A site built from β-strands, where lysines and threonines lie among isoleucines, poses a mixed chemical problem: a binder must cover nonpolar surface without stranding charged and hydrogen-bonding groups away from water. The target here was a bacterial RlpA-like protein double-psi beta-barrel domain-containing protein, and the binder was a nanobody.

Target sequence: MTKSTLVLATAALFLGASATQSQAQSRSGRAAYNLPSRHMTTAARYEPIGSILKVTNPHTGKTITVRVDGRGPYNGNRILDLSTGSFKALYGSLGRGVGPVKYTVIKRGK

Starting nanobody: QVQLVESGGGLVQAGGSLRLSCAASGSIKNANFAGWYRQAPGKQRELVAAIISSGEIVYADSVKGRFTLSRDNAKNTVYLQMNSLKPEDTAVYYCNVTLDREYWGQGTQVTVSS

In silico complex, binder last:
């Protein structure tokens, strides 16, 4: 495989070593939902428990704030497993199952 | 549509104080996020202070103990009291509120002279 293809993939890797030191860390991917909860929470693939994320539906601009209370998912391009309350707030209903998402880190967990 | 109007910026000597106000054209009582970011020339925009949906207030480490965020729901206004200002606090300060979606103000300049 050519190095140029890997370079394009690394541009999407969010190396975490950006000059902004985690505070400006931004990720895109897909979100699903986990067990029912009214709390504004999520499991997160890349962010420690206790992190606070500003999460946006890139298609509508809807934006919510969630606390990371779990880790995962670890497959594919899914980066969040939102609470059902959070998923409904972001997408309007649970019916789509999985939706596009991006987020920025407001506060990093431990 | 909600509009955010910042005020209270200006030029101040080091050690001085300013109070920024962000008046919203609609209710911010149920905002998921209400707070302030800043951007200095040549730097990335950074969080300064915010109140989130849990009621927790988050401050950047660089401003803890000097800046105080407050919200007046009756006036739909978010305030940033900035005390003991330093030249490194020089930046454009942006109000940011998340309700049904994310809203930004136009920014207000804060310049701290040494």
């Amino acid at each position: 495989m050519t190095k140029s293809t890997l370079v394009l993939a690394t541009a999407a890797l969010f190396l975490g070593a950006s000059a902004t030191q985690s505070q400006a860390q931004s990720r895109s991917g897909r979100a699903a939902y986990n067990l029912p909860s009214r709390h504004m929470t999520t499991a997160a693939r890349y962010e420690p428990i206790g992190s606070i994320l500003k999460v946006t539906n890139p298609h509508t601009g809807k934006t919510i704030t969630v606390r990371v209370d779990g880790r995962g998912p670890y497959n594919g391009n899914r980066i969040l497993d939102l609470s059902t309350g959070s998923f409904k707030a972001l997408y309007g209903s649970l019916g789509r199952g999985v939706g596009p998402v991006k987020y920025t880190v407001i506060k990093r967990g431990k | 549509q909600v509009q955010l109007v910042e005020s209270g910026g200006g030029l101040v000597q080091a050690g001085g104080s300013l109070r920024l106000s962000c008046a919203a054209s609609g209710s911010i009582k149920n905002a998921n996020f209400a707070g302030w970011y800043r951007q200095a020339p040549g730097k990335q925009r950074e969080l300064v202070a915010a109140i989130i949906s849990s009621g927790e207030i988050v401050y950047a480490d660089s401003v803890k103990g000097r800046f105080t965020l407050s919200r007046d729901n009756a006036k739909n206004t978010v305030y940033l009291q900035m005390n003991s200002l330093k030249p490194e606090d020089t930046a454009v300060y942006y109000c940011n509120v998340t309700l049904d979606r994310e809203y930004w103000g136009q920014g207000t300049q804060v310049t701290v002279s040494s």

All structures and binding changes were computed rather than measured in the laboratory. Residues are numbered sequentially along each chain, not by an antibody scheme, and belong to the binder unless marked as the target's. Each trial was made on the best design so far, the parent sequence.

## Trial 1

Histidine in place of Asn96 and glutamate in place of Thr98 made for a worse predicted binder. Neither this CDR3 variant nor the starting nanobody could be placed reliably on the target, so no contacts explained the result.

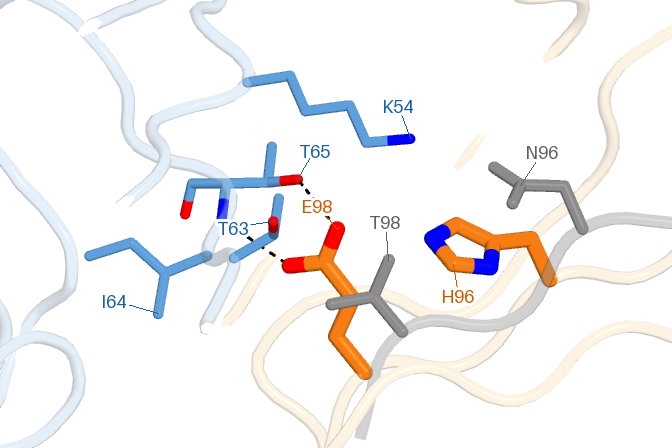
Glutamate at 98 and histidine at 96 (orange) overlie the old side chains (gray) near target Lys54, Thr63, Ile64 and Thr65 (blue). Each close-up shows one of several predicted models, with close polar atoms joined by dashes; the discussion ignores those that don't recur across predictions.

## Trial 2

When threonine in place of Asn32, asparagine in place of Ser53 and aspartate in place of Arg101 were modeled, the complex was destabilized. These mutations spanned all three CDR loops, and the binding mode stayed undefined.

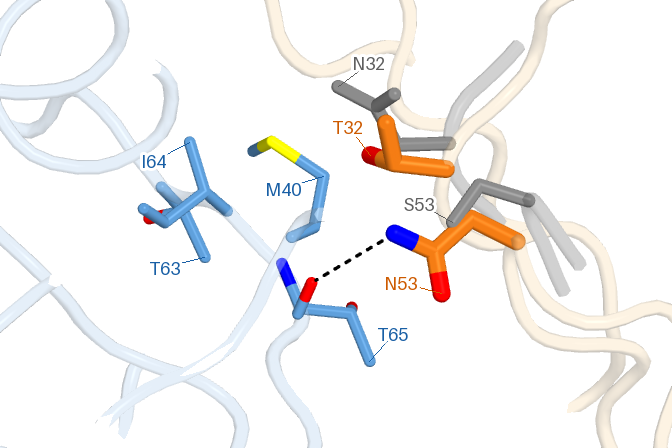
Threonine at 32 and asparagine at 53 appear with target Met40, Thr63, Ile64 and Thr65.

## Trial 3

The variant with aspartate in place of Glu56 and threonine in place of Glu102 was expected to bind more weakly than the parent sequence. One acidic side chain was shortened and another removed, but neither design offered dependable contacts to compare.

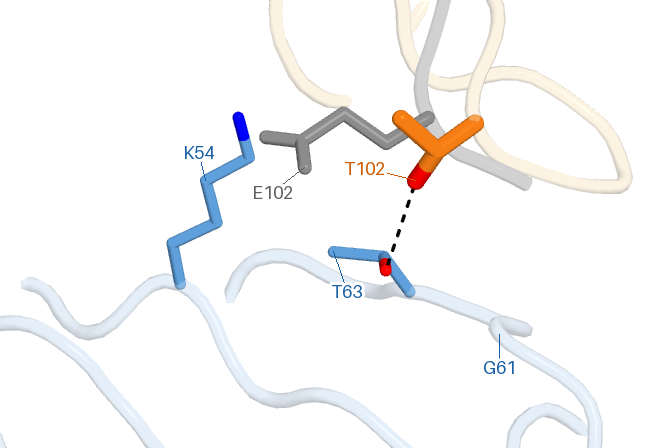
Threonine at 102 appears with target Lys54, Gly61 and Thr63.

## Trial 4

Valine in place of Thr98 made for a far better predicted binder and was carried forward. A well-defined complex emerged, with Val98 resting against target Lys54 and Thr63. Valine keeps threonine's branched shape but exchanges its hydroxyl for a methyl group, which probably suited the nonpolar parts of those side chains.

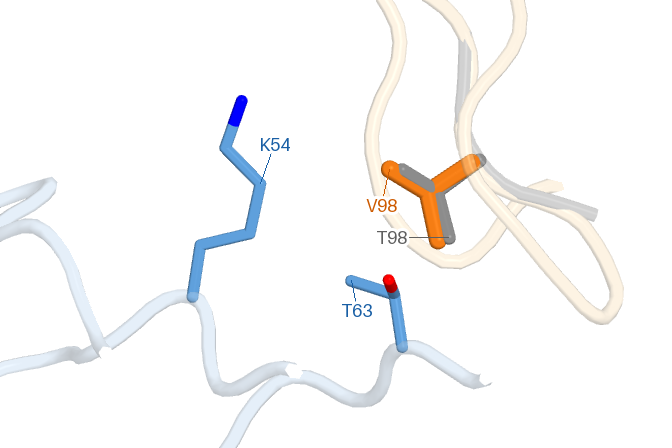
Valine at 98 appears with target Lys54 and Thr63, with the old binder superposed on the new pose.

## Trial 5

When glutamine in place of Glu56 and leucine in place of Val98 were modeled, the complex was strongly destabilized. Glu56 had formed a salt bridge with target Lys107, and Val98 had touched target Lys54 and Thr63. The variant had no reliable placement, perhaps through lost charge, added bulk or both.

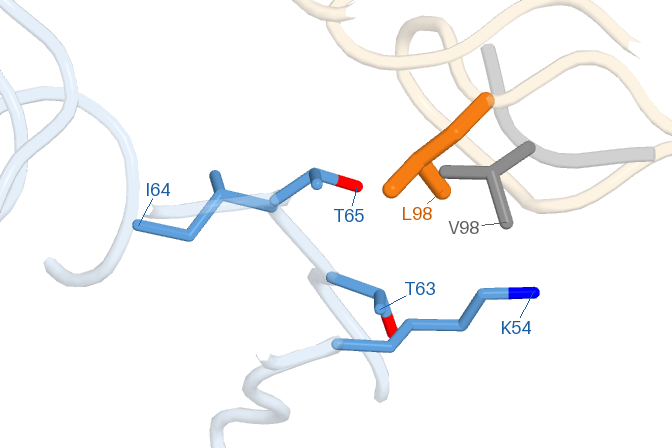
Leucine at 98 appears with target Lys54, Thr63, Ile64 and Thr65.

## Trial 6

With glutamate in place of Ser53 and isoleucine in place of Glu102, the nanobody was expected to bind far more weakly. Its orientation became uncertain. Ser53 had made no lasting contact, whereas Glu102 had lain against target Thr63 and formed a salt bridge with target Lys54. Losing that bridge was a plausible cause, though not an isolated one.

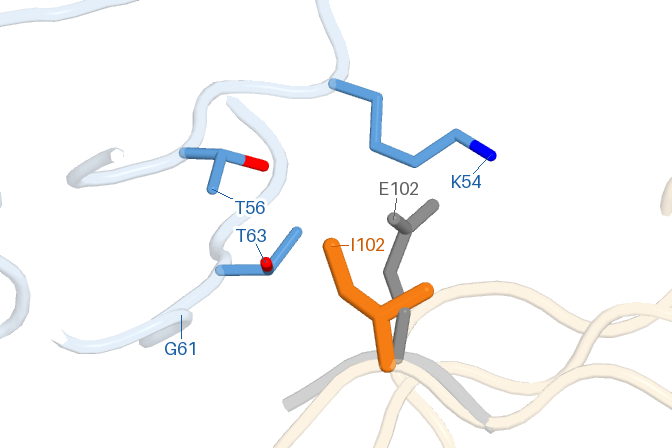
Isoleucine at 102, superposed on the earlier pose, appears with target Lys54, Thr56, Gly61 and Thr63.

## Trial 7

Arginine in place of Asn96, glutamate in place of Asp100 and lysine in place of Arg101 made for a far worse predicted binder. The original residues had hydrogen-bonded to target Lys54 and the backbones of target Thr63 and Thr60, respectively, but the variant gave no defined complex. Repulsion between Arg96 and target Lys54 may have contributed.

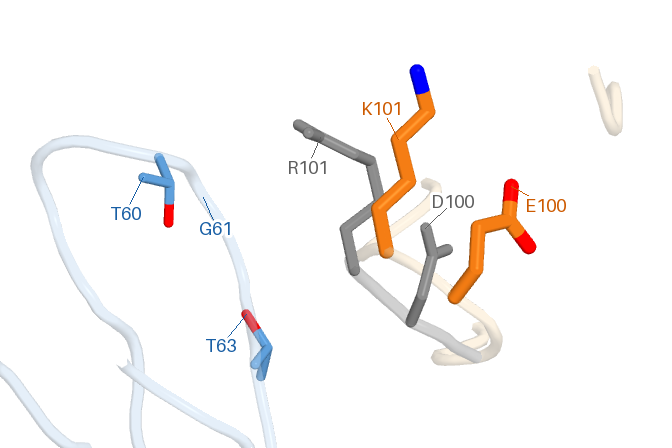
Lysine at 101 and glutamate at 100, superposed on the earlier pose, appear with target Thr60, Gly61 and Thr63.

## Trial 8

When leucine in place of Phe33 and alanine in place of Ser53 were modeled, the complex was stabilized, and both were kept. Phe33 had contacted target Lys54 and Ile106; Leu33 instead met target Thr65 and Ile106. Position 53 still made no lasting contact, and framework Gln44 lost touch with target Gln23. The smaller leucine may have fitted better, although its effect was not separated from alanine's.

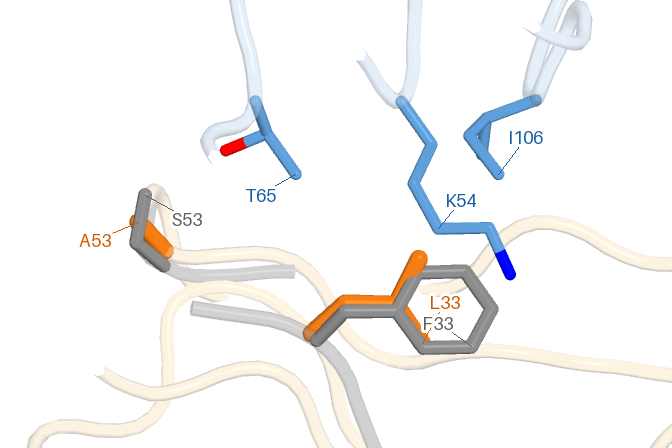
Leucine at 33 and alanine at 53 appear with target Lys54, Thr65 and Ile106.

## Trial 9

The variant with leucine in place of Asp100 was expected to bind far more weakly. The backbone hydrogen bond from position 100 to target Thr63 survived, but the nanobody shifted. Leucine gained no packing partner, and the contacts did not explain so large a loss.

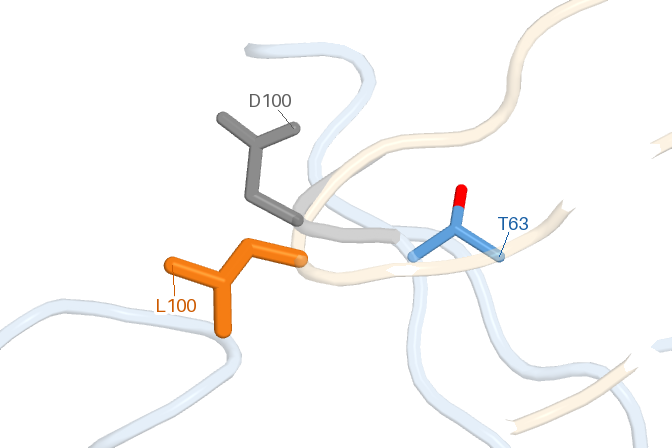
Leucine at 100 appears with target Thr63.

## Trial 10

Tyrosine in place of Asp100, glutamine in place of Arg101 and phenylalanine in place of Glu102 made for a far worse predicted binder. This stretch had bonded to target Thr63, Thr60 and Lys54, but the variant could not be placed reliably. As in trial 6, removing the negative charge at 102 may have mattered.

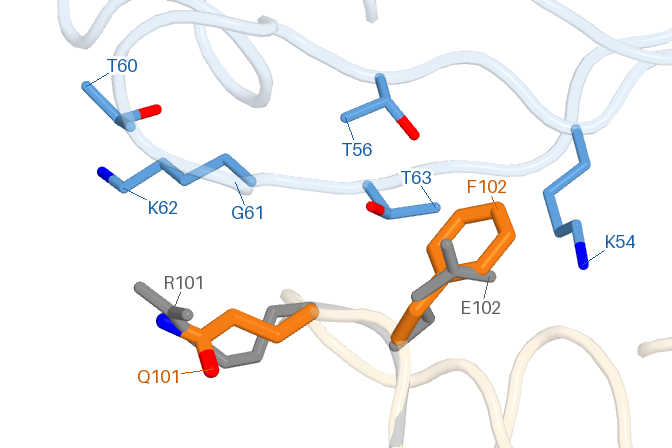
Phenylalanine at 102 and glutamine at 101, superposed on the earlier pose, appear with target Lys54 and Thr60 through Thr63.

## Trial 11

When glycine in place of Asp100, tyrosine in place of Arg101 and aspartate in place of Glu102 were modeled, the complex was stabilized, and all three entered the parent sequence. Gly100 kept the backbone bond to target Thr63, and Asp102 kept the salt bridge to target Lys54. Tyr101 gave up arginine's hydrogen bond to target Thr60 but covered target Lys62 as well as Gly61.

The nanobody shifted, bringing Val98 onto target Ile64, while Tyr37 lost a hydrogen bond to target Lys54 and Val58 left target Ile106. Broader packing along the strand may have outweighed these losses, but no single mutation could be credited.

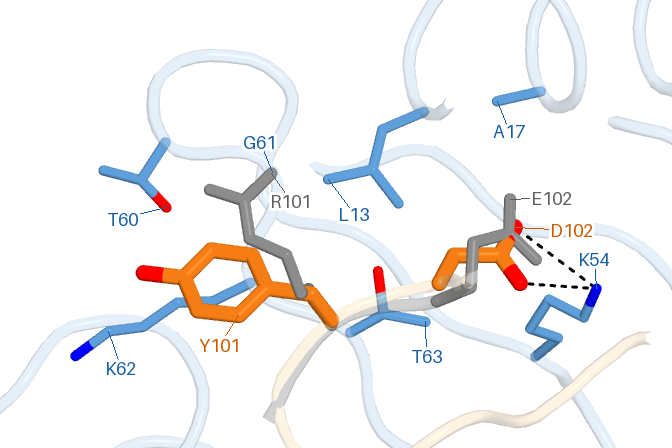
Aspartate at 102 and tyrosine at 101 appear with target Lys54 and Thr60 through Thr63, with the old binder superposed on the new pose.

## Trial 12

With valine in place of Ile52, phenylalanine in place of Ala53 and serine in place of Gly100, weaker binding was expected. Binder Val52 still met the target's Ile52, and Ser100 retained the backbone bond. Ala53 had only grazed target Thr65, whereas Phe53 reached target Met40. The nanobody moved, but the contacts gave no clear cause for the decline.

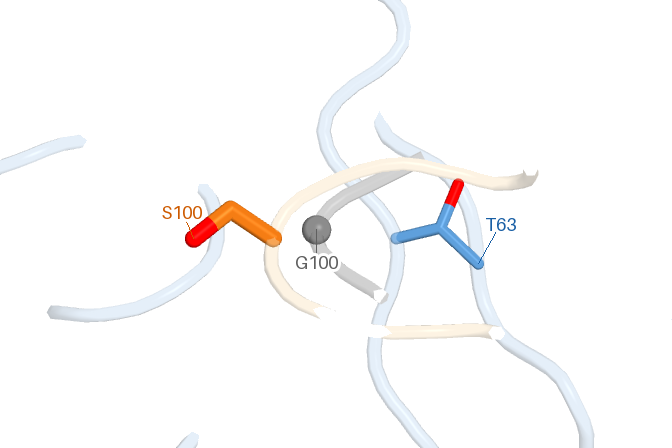
Serine at 100 appears with target Thr63.

## Trial 13

Aspartate in place of Asn96, asparagine in place of Gly100 and leucine in place of Tyr101 made for a far worse predicted binder. Asp96 turned a hydrogen bond with target Lys54 into a salt bridge, and Asn100 kept the backbone bond. However, the nanobody shifted, position 101 lost target Lys62, and Val98 lost target Ile64. The extra charge pair apparently could not offset the other changes.

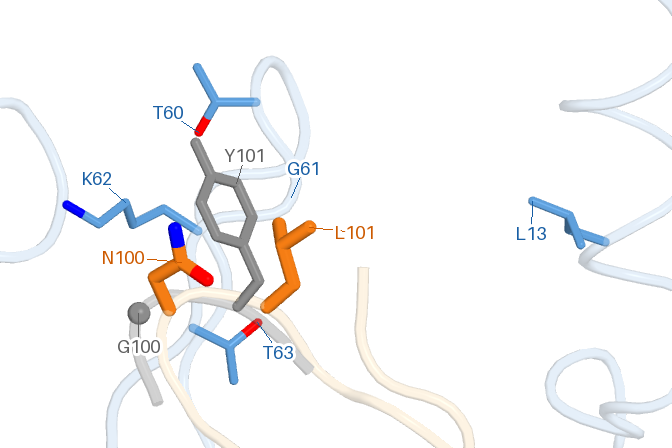
Leucine at 101 and asparagine at 100 appear with target Thr60 through Thr63.

## Trial 14

When arginine in place of Gly100 was modeled, the complex was destabilized. The backbone bond persisted, Glu56 gained a salt bridge with target Arg67, and Val58 regained target Ile106. Val98, however, again lost target Ile64, suggesting that close seating on this strand mattered more than those gains.

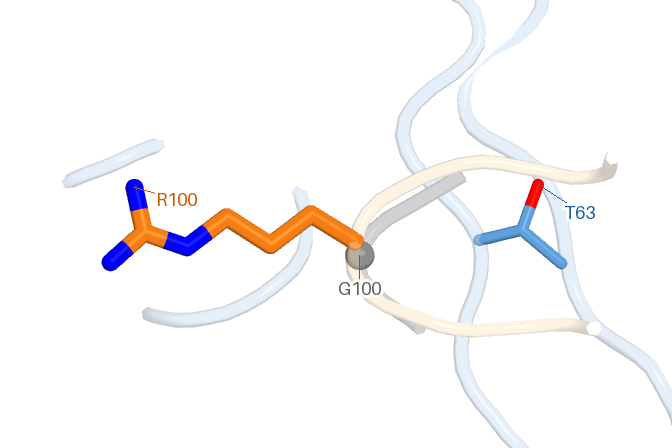
Arginine at 100 appears with target Thr63.

## Trial 15

The variant with tryptophan in place of Asn96 and glutamine in place of Asp102 was expected to bind far more weakly. Both original residues had been polar partners of target Lys54, and no defined complex remained. Crowding by tryptophan and loss of the carboxylate were both plausible causes.

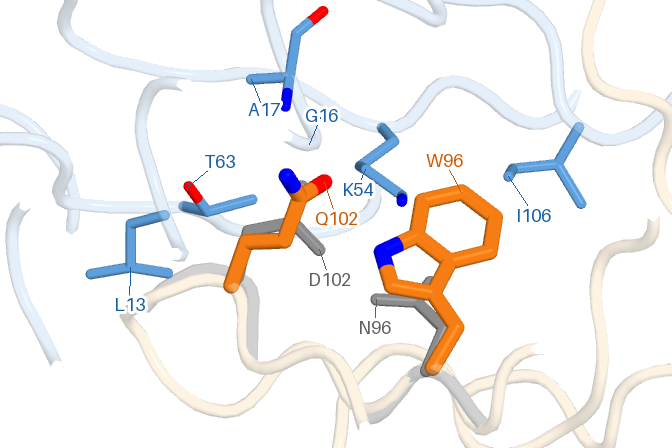
Glutamine at 102 and tryptophan at 96, superposed on the earlier pose, appear with target Lys54, Thr63 and Ile106.

## Trial 16

Leucine in place of Val98, this time alone, made for a worse predicted binder. Leu98 still contacted target Lys54, Thr63 and Ile64, but the nanobody shifted and Leu33 lost target Thr65. The longer side chain probably fitted only by displacing its surroundings.

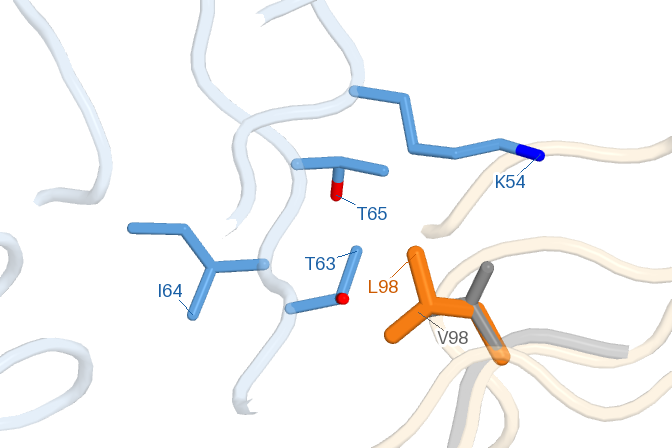
Leucine at 98 appears with target Lys54 and Thr63 through Thr65, with the old binder superposed on the new pose.

## The resulting interface

The best design came from trial 11 and was predicted to bind far better than the start. It carried Leu33, Ala53, Val98, Gly100, Tyr101 and Asp102.

Final sequence: QVQLVESGGGLVQAGGSLRLSCAASGSIKNANLAGWYRQAPGKQRELVAAIIASGEIVYADSVKGRFTLSRDNAKNTVYLQMNSLKPEDTAVYYCNVVLGYDYWGQGTQVTVSS

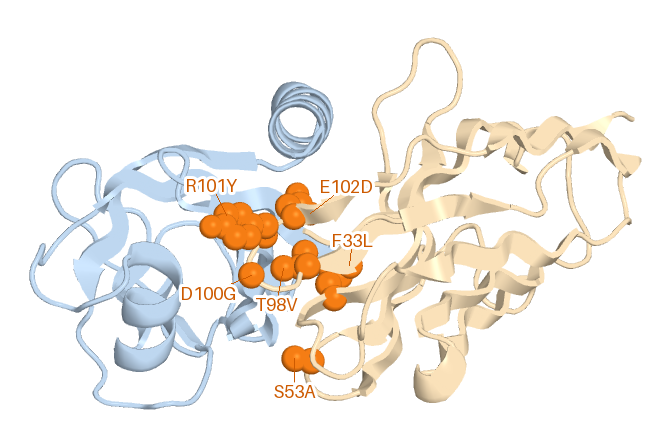
The final complex shows the target in pale blue and the binder in pale orange, with mutated side chains as orange spheres.

The predictions favored a CDR3 lying along target Gly61 through Ile64. The clearest preference was for a compact nonpolar side chain at 98, where valine surpassed both threonine and leucine. Position 100 bonded through its backbone, so glycine sufficed, in combination with an aromatic ring at 101. Target Lys54 was best met by an acid at 102 and the small amide of Asn96.

Around this core, Asn32 and Leu33 engaged target Thr65, Leu33 and framework Leu47 covered target Ile106, and binder Ile52 met target Ile52. Glu56 supplied charge and Val58 packing for target Lys107. The predictions disfavored leucine or arginine at 100 and, on the evidence of combined mutations only, bulky residues at 96 and loss of negative charge at 56 or 102.